The target is L(+)-tartrate dehydratase subunit beta.

Target sequence: MKKIETPITDDDIEKLKVGDKVSITGTIYTGRDAVLPKLVDLINNKKTAKIPFDIQGIAIMHTAVSEAGVATTTSNKDEIESSIPILAKAGVKIHIGKGKLSKKTVNDLNELNSIFVITPPIAALITHNIKAKKVIMFEEEGIEAIYELKVENIPGIVAIANAKSIFS

Starting binder sequence: MTITELLELLLAAQKAEGPNGDYREYYREVAEGFDEKILDKMTQEEAKLFAKLFNRLEEMIDAAENQ

Predicted structure:
């Protein structure tokens, strides 16, 4: 498994290809359909001072967070997939989710030196490997708020890299 | 669980495709048998195959629940 520590660098991404197995350690962020468009709106309107963390080099997991763990969703929902290129341009390096993304998104990620990673069916392991969690933005969205997670050894498989998708 | 057993379970889930498929039971078996050591032992080609088959299982579950 290739070990990746946050903040994620361009060099980290350039060494990865579709089918690579990765292990992610550090601080990551969550967000799905209720909040990612709101974050994108702040970026597009140049209101990044309202964002309490540095976007450069982060990973975003497409999930809600509850007391029981994570509640993932398909990344190809319009609200989530349309946010990916803008977030990648802002500095997000790894998007963690599930589902088949469009060819446009595959090409955009390549141009922006960003990748899409899927997680295996290890909800108990993911929950164990979350060492701390807190709401960092959009608390009113409840379990769909943006969480800051401290994680150790979150496993994944690179699904989109280098203008290639595992599903095409 | 071995890598071969895991992949065969996912292939069996795909062959059970239909209105009476028990996709959540297949998902539960995969999740209970999966650990990080299985993933670490996979070749790159095995990891690609696993990801494709697992995504198909998730799609079948989503389709069945959205009737």
């Amino acid at each position: 498994m290739k070990k990746i520590e946050t903040p994620i660098t361009d060099d980290d991404i350039e060494k990865l290809k579709v089918g690579d197995k990765v292990s992610i350690t550090g601080t990551i962020y969550t967000g799905r359909d209720a909040v990612l468009p709101k974050l994108v709106d702040l970026i597009n309107n140049k209101k990044t001072a309202k964002i309490p963390f540095d976007i450069q080099g982060i990973a975003i997991m497409h999930t809600a967070v509850s007391e029981a763990g994570v509640a993932t969703t398909t990344s190809n929902k319009d609200e989530i997939e349309s946010s990916i290129p803008i977030l990648a341009k802002a500095g997000v390096k790894i998007h963690i989710g599930k589902g088949k993304l469009s060819k446009k998104t595959v090409n955009d990620l390549n141009e922006l030196n960003s990748i899409f990673v899927i997680t295996p069916p290890i909800a108990a392991l993911i929950t164990h490997n979350i060492k701390a969690k807190k709401v960092i933005m959009f608390e009113e969205e409840g379990i769909e708020a943006i969480y800051e997670l401290k994680v150790e050894n979150i496993p994944g498989i690179v699904a989109i890299a280098n203008a290639k998708s595992i599903f095409s | 669980m071995t890598i071969t057993e895991l992949l065969e379970l996912l292939l069996a889930a795909q062959k059970a495709e239909g209105p009476n498929g028990d996709y959540r039971e297949y998902y539960r078996e995969v999740a209970e048998g999966f650990d990080e050591k299985i993933l670490d032992k996979m070749t790159q080609e095995e990891a690609k195959l696993f990801a494709k088959l697992f995504n198909r299982l998730e799609e079948m579950i989503d389709a069945a629940e959205n009737q």

All structures and outcomes here are computed predictions, with nothing measured in a laboratory.

The first variant changes binder Asn55, which rests against target Phe167, to Gln. Compared with the starting design, it shows no change in predicted affinity. Gln55 adds a hydrogen bond to the backbone of target Gly99, without evident benefit, and the starting design remains the incumbent.

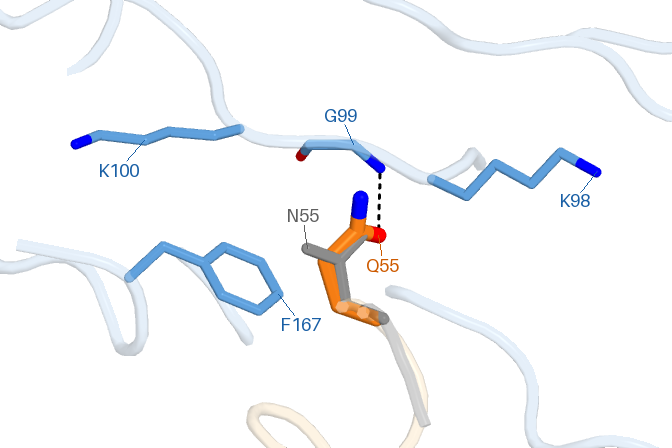
Asn55 to Gln near target Gly99 and Phe167, with the old side chain gray, the new one orange and target residues blue. Only one of the repeated predictions is pictured each time, with dashes for its possible hydrogen bonds; the text counts only contacts that most of the models share.

Binder Leu39 to Tyr is paired with Lys52 to Arg. The leucine contacts target Met1, Lys21 and Ile157, while the lysine grazes Ile166 and Phe167. The result is a predicted affinity gain, and both replacements are kept. Tyr39 reaches target Pro120 and Pro155 and hydrogen-bonds to the Val22 and Gly156 backbone, while Arg52 settles against Ile166 and Phe167. Either could be responsible.

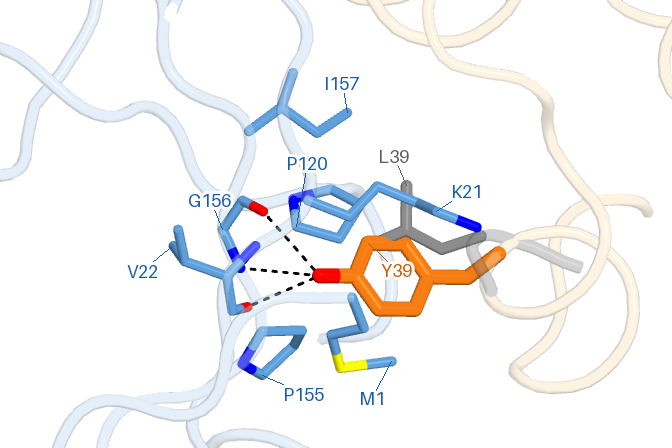
Leu39 to Tyr among target Lys21, Val22, Pro155 and Gly156.

Next come binder Phe34 to Tyr, in a loop covering target Pro120, Pro121 and Ile122, and Asp40 to Glu, whose backbone bonds to target Lys21. With these in place, the binder is predicted to underperform the incumbent. Glu40 keeps the backbone bond, but Tyr34 loses Ile122, perhaps because a hydroxyl suits this nonpolar patch poorly.

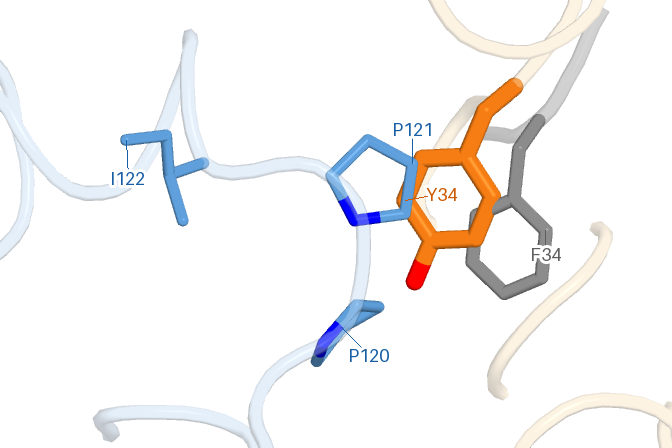
Phe34 to Tyr beside target Pro120, Pro121 and Ile122.

Binder Tyr39, bonded to the backbone of target Val22 and Gly156, becomes Trp, and Phe54, on target Pro121, becomes Tyr. Relative to the incumbent, modelled affinity falls. Tyr54 retains its contact. Trp39 touches more of the target but forfeits both bonds, which may matter more than added bulk.

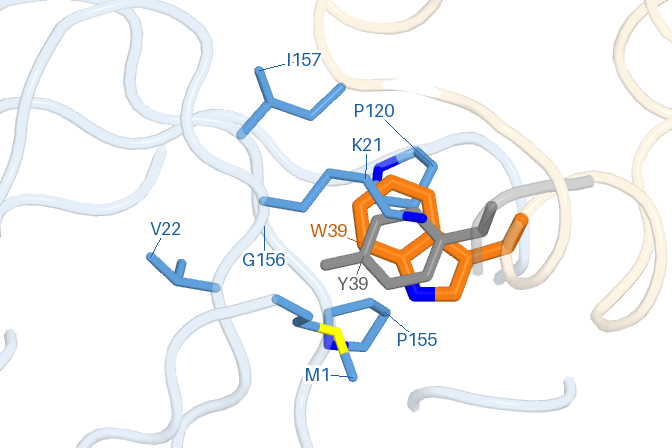
Tyr39 to Trp near target Val22, Gly156 and Ile157.

Another variant combines binder Asp35 to Ile, at a position skimming target Ile122, with Tyr39 to Phe, removing the hydroxyl beside target Val22 and Gly156. A loss of affinity is predicted. Ile35 meets target Pro155, Phe39 lacks the tyrosine's bonds, and the binder shifts, drawing its Phe34 off target Pro121 and Ile122. This again suggests a role for the hydroxyl, although Ile35 could also cause the shift.

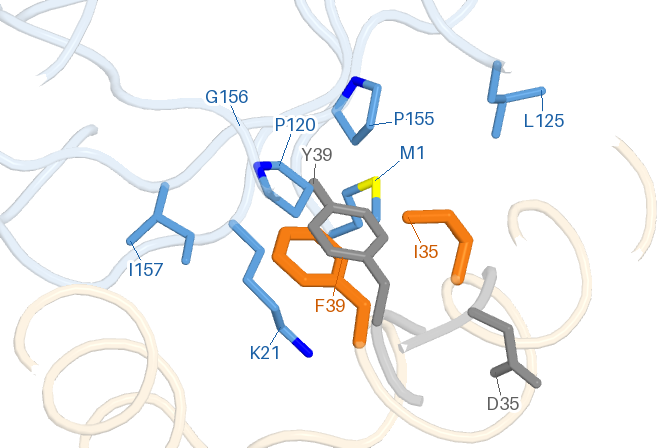
Tyr39 to Phe and Asp35 to Ile near target Lys21, Pro155 and Gly156.

Binder Phe50, which lies against target Pro121, is changed to Tyr alone. The variant is predicted to fall far short of the incumbent. Tyr50 adds target Pro120 and Ile157, so the contacts do not explain the loss. Burying a hydroxyl among nonpolar side chains is a plausible cost.

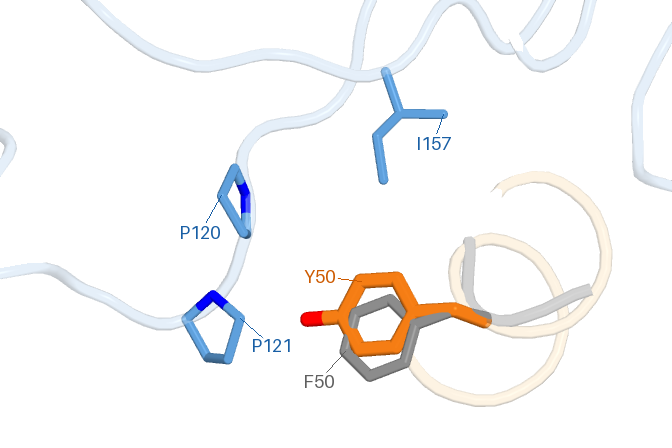
Phe50 to Tyr among target Pro120, Pro121 and Ile157.

Binder Phe34 to Ile accompanies Arg52 to Val. The original residues cover target Pro120 to Ile122 and target Ile166 and Phe167, respectively. Against the incumbent, computed affinity declines. Ile34 loses Pro120 and Val52 loses Phe167, suggesting that these shorter, branched side chains lack the necessary reach.

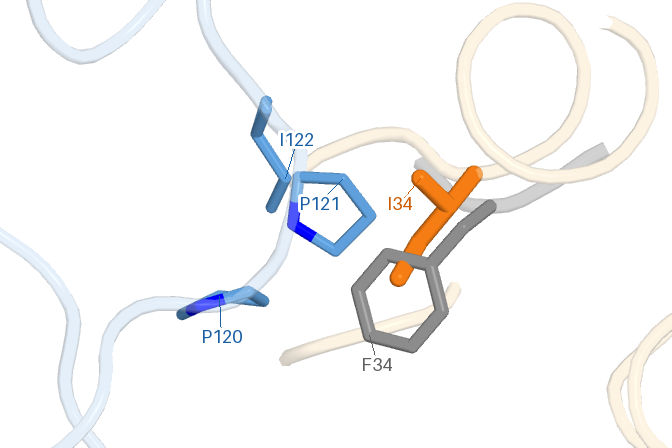
Phe34 to Ile beside target Pro120, Pro121 and Ile122.

Binder Asn55 to Gln is tested again, now in a design where the asparagine contacts target Phe167 and already bonds to the Gly99 backbone. The outcome is a predicted gain, and Gln55 joins the incumbent. It preserves that bond and extends to target Lys98, Ile118 and Ile166. Its earlier neutrality suggests that the extra length helps only in the setting created by binder Tyr39 and Arg52.

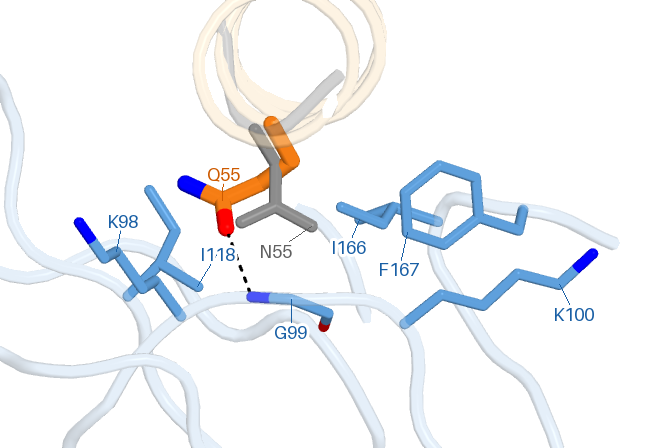
Asn55 to Gln among target Lys98, Gly99, Ile118, Ile166 and Phe167.

Binder Asp35, at the edge of target Ile122, becomes Glu, while Arg52, which contacts target Phe167 and bonds to the Ile166 backbone, becomes His. This binder is expected to perform far below the incumbent. It cannot be placed reliably on the target, so new contacts are unknown. Histidine may be too short to stand in for arginine, but its effect is not isolated.

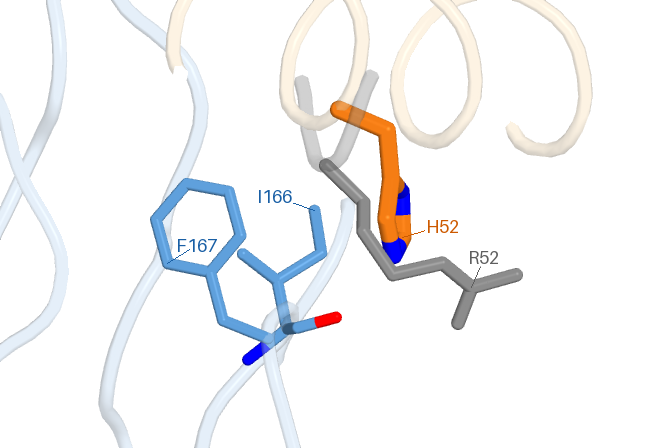
Arg52 to His near target Ile166 and Phe167.

Binder Gln44 to Phe replaces a residue that touches target Lys17 and Gly19 and hydrogen-bonds to Asp20 and the Val18 backbone. Predicted affinity drops sharply from that of the incumbent. No dependable bound structure emerges, probably because a phenyl ring cannot supply the hydrogen bonds this polar edge accepts.

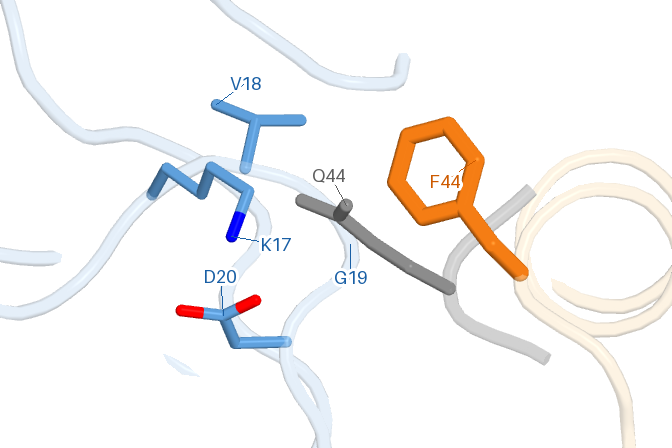
Gln44 to Phe beside target Lys17, Val18, Gly19 and Asp20.

The next replacements are binder Glu36 to Met, against target Leu125, and Glu59 to Ile, at a position with no persistent target contact. They yield a predicted affinity gain, and both are carried forward. Met36 bridges target Leu125 and Pro155, and Ile59 meets Gly99, Lys100 and Phe167. Exchanging charged groups for nonpolar ones likely extends the buried surface, though the separate contributions are unknown.

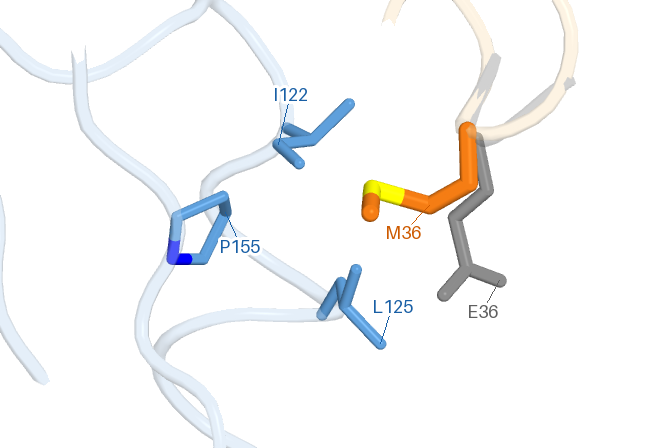
Glu36 to Met near target Ile122, Leu125 and Pro155.

Binder Lys48, next to target Val18, becomes Gln, and Phe50, against target Pro121 and Ile157, becomes Pro. The variant is predicted to trail the incumbent by a wide margin. Its placement is uncertain. Proline removes the aromatic ring and probably distorts the binder's fourth helix, although Gln48 may contribute.

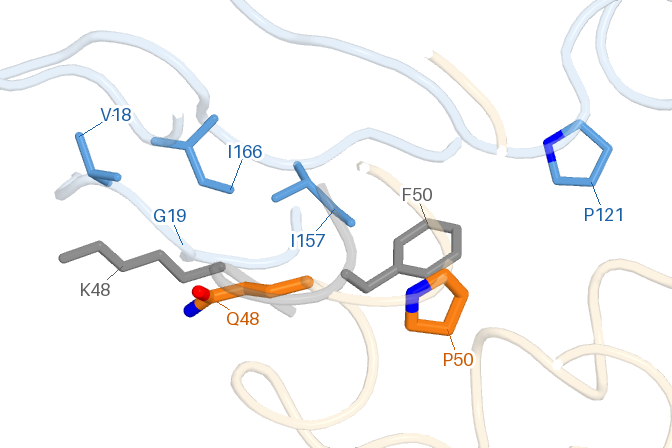
Lys48 to Gln and Phe50 to Pro near target Val18, Pro121 and Ile157.

Binder Tyr27 to Arg and Arg56 to Lys alter residues that only brush target Pro121 and Phe167, respectively. Modelled affinity is about level with the incumbent, which is retained. Arg27 stays marginal and Lys56 engages Phe167 more fully, consistent with both positions being peripheral.

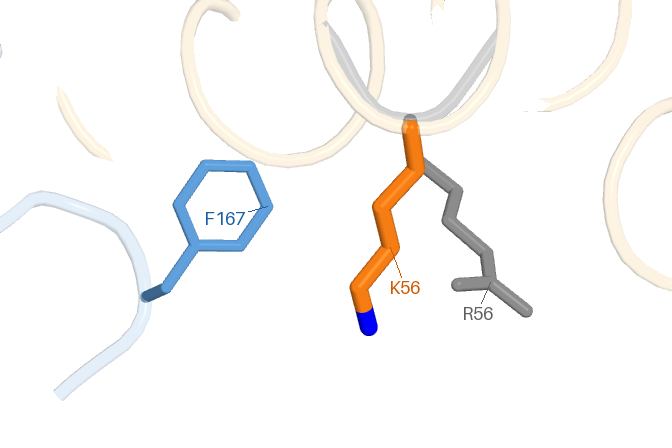
Arg56 to Lys beside target Phe167.

Binder Phe34, over target Pro120 to Ile122, is changed to Leu, together with Ala51 to Gln, where the alanine nestles among target Ile118, Ile157 and Ile166. The prediction is a large affinity loss. The complex is too uncertain to assign contacts. Glutamine is probably too large and polar for that hollow, and losing the ring at position 34 may add to the cost.

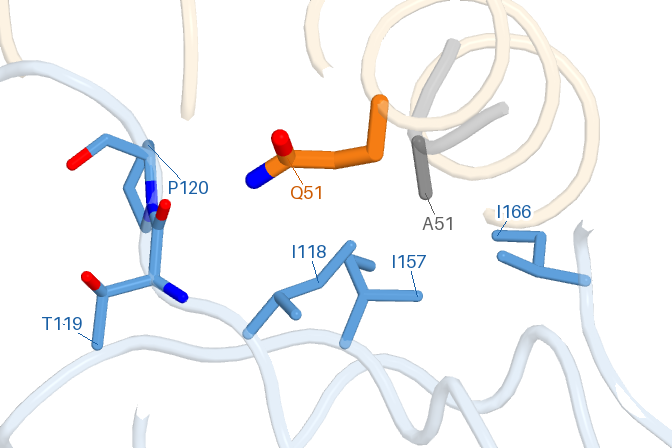
Ala51 to Gln among target Ile118, Ile157 and Ile166.

Binder Ala47 to Leu, facing target Ile157, is combined with Glu58 to Trp, at a salt bridge with target Lys98. With both in place, the binder is predicted to rank far below the incumbent. Leu47 adds target Lys21, and Trp58 bonds to Thr74 but gives up the salt bridge. Binder Tyr39 and Gln44 also lose their bonds to the backbone of target Val22 and Val18, so crowding, the lost charge pair or both may be responsible.

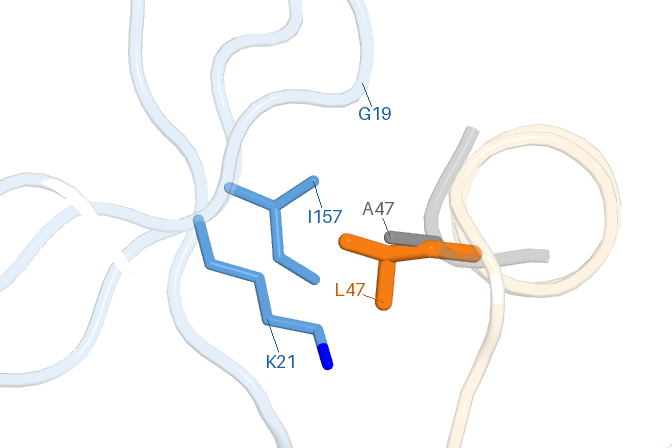
Ala47 to Leu near target Gly19, Lys21 and Ile157.

Binder Phe34 to Ala and Phe54 to Pro replace rings that both lie on target Pro120 and Pro121. Compared with the incumbent, the variant shows a large predicted loss of affinity. No trustworthy binding arrangement is found. The pair likely uncovers the target's prolines, while Pro54 may also disrupt the binder's helix.

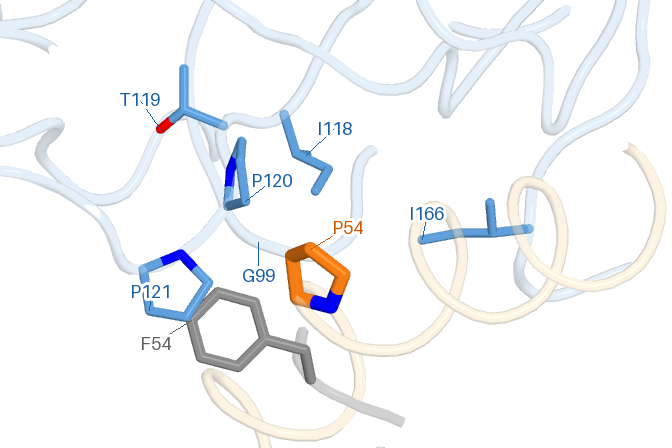
Phe54 to Pro near target Pro120 and Pro121, with the variant laid onto the earlier design's pose.

The best design carries Glu36 to Met, Leu39 to Tyr, Lys52 to Arg, Asn55 to Gln and Glu59 to Ile. Its interface is modelled with confidence, and its predicted binding is far better than that of the starting design.

Final binder sequence: MTITELLELLLAAQKAEGPNGDYREYYREVAEGFDMKIYDKMTQEEAKLFARLFQRLEIMIDAAENQ

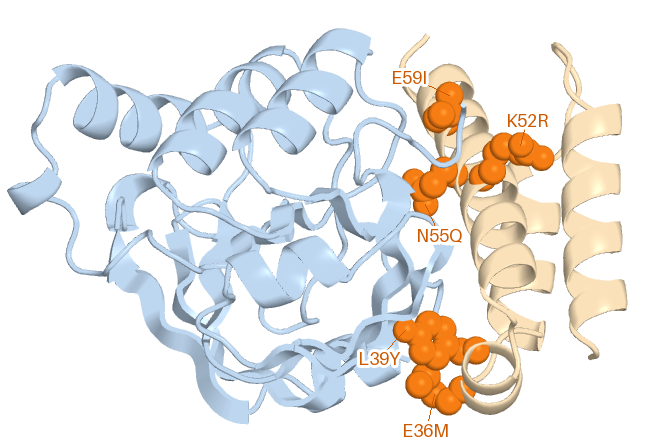
The whole final complex, with the target pale blue, the binder pale orange and side chains that differ from the start as orange spheres.

The predictions favor a nonpolar core, with binder Phe34, Phe50 and Phe54 covering the target's Pro120 and Pro121 region, and small Ala47 and Ala51 facing target Ile157. Around it, they favor precisely placed polar groups: binder Tyr39 at the Val22 and Gly156 backbone, Gln44 at Val18, Gln55 at Gly99 and Glu58 opposite Lys98. Long Arg52 and nonpolar Met36 and Ile59 extend the binder's coverage toward target Ile166, Leu125 and Phe167. The clearest things to avoid are a hydroxyl on binder Phe50 and a phenyl ring in place of Gln44. Evidence from paired replacements also weighs against helix prolines, enlarged alanine positions and other residues at 34, 39 or 52. Added contacts alone do not assure a predicted gain.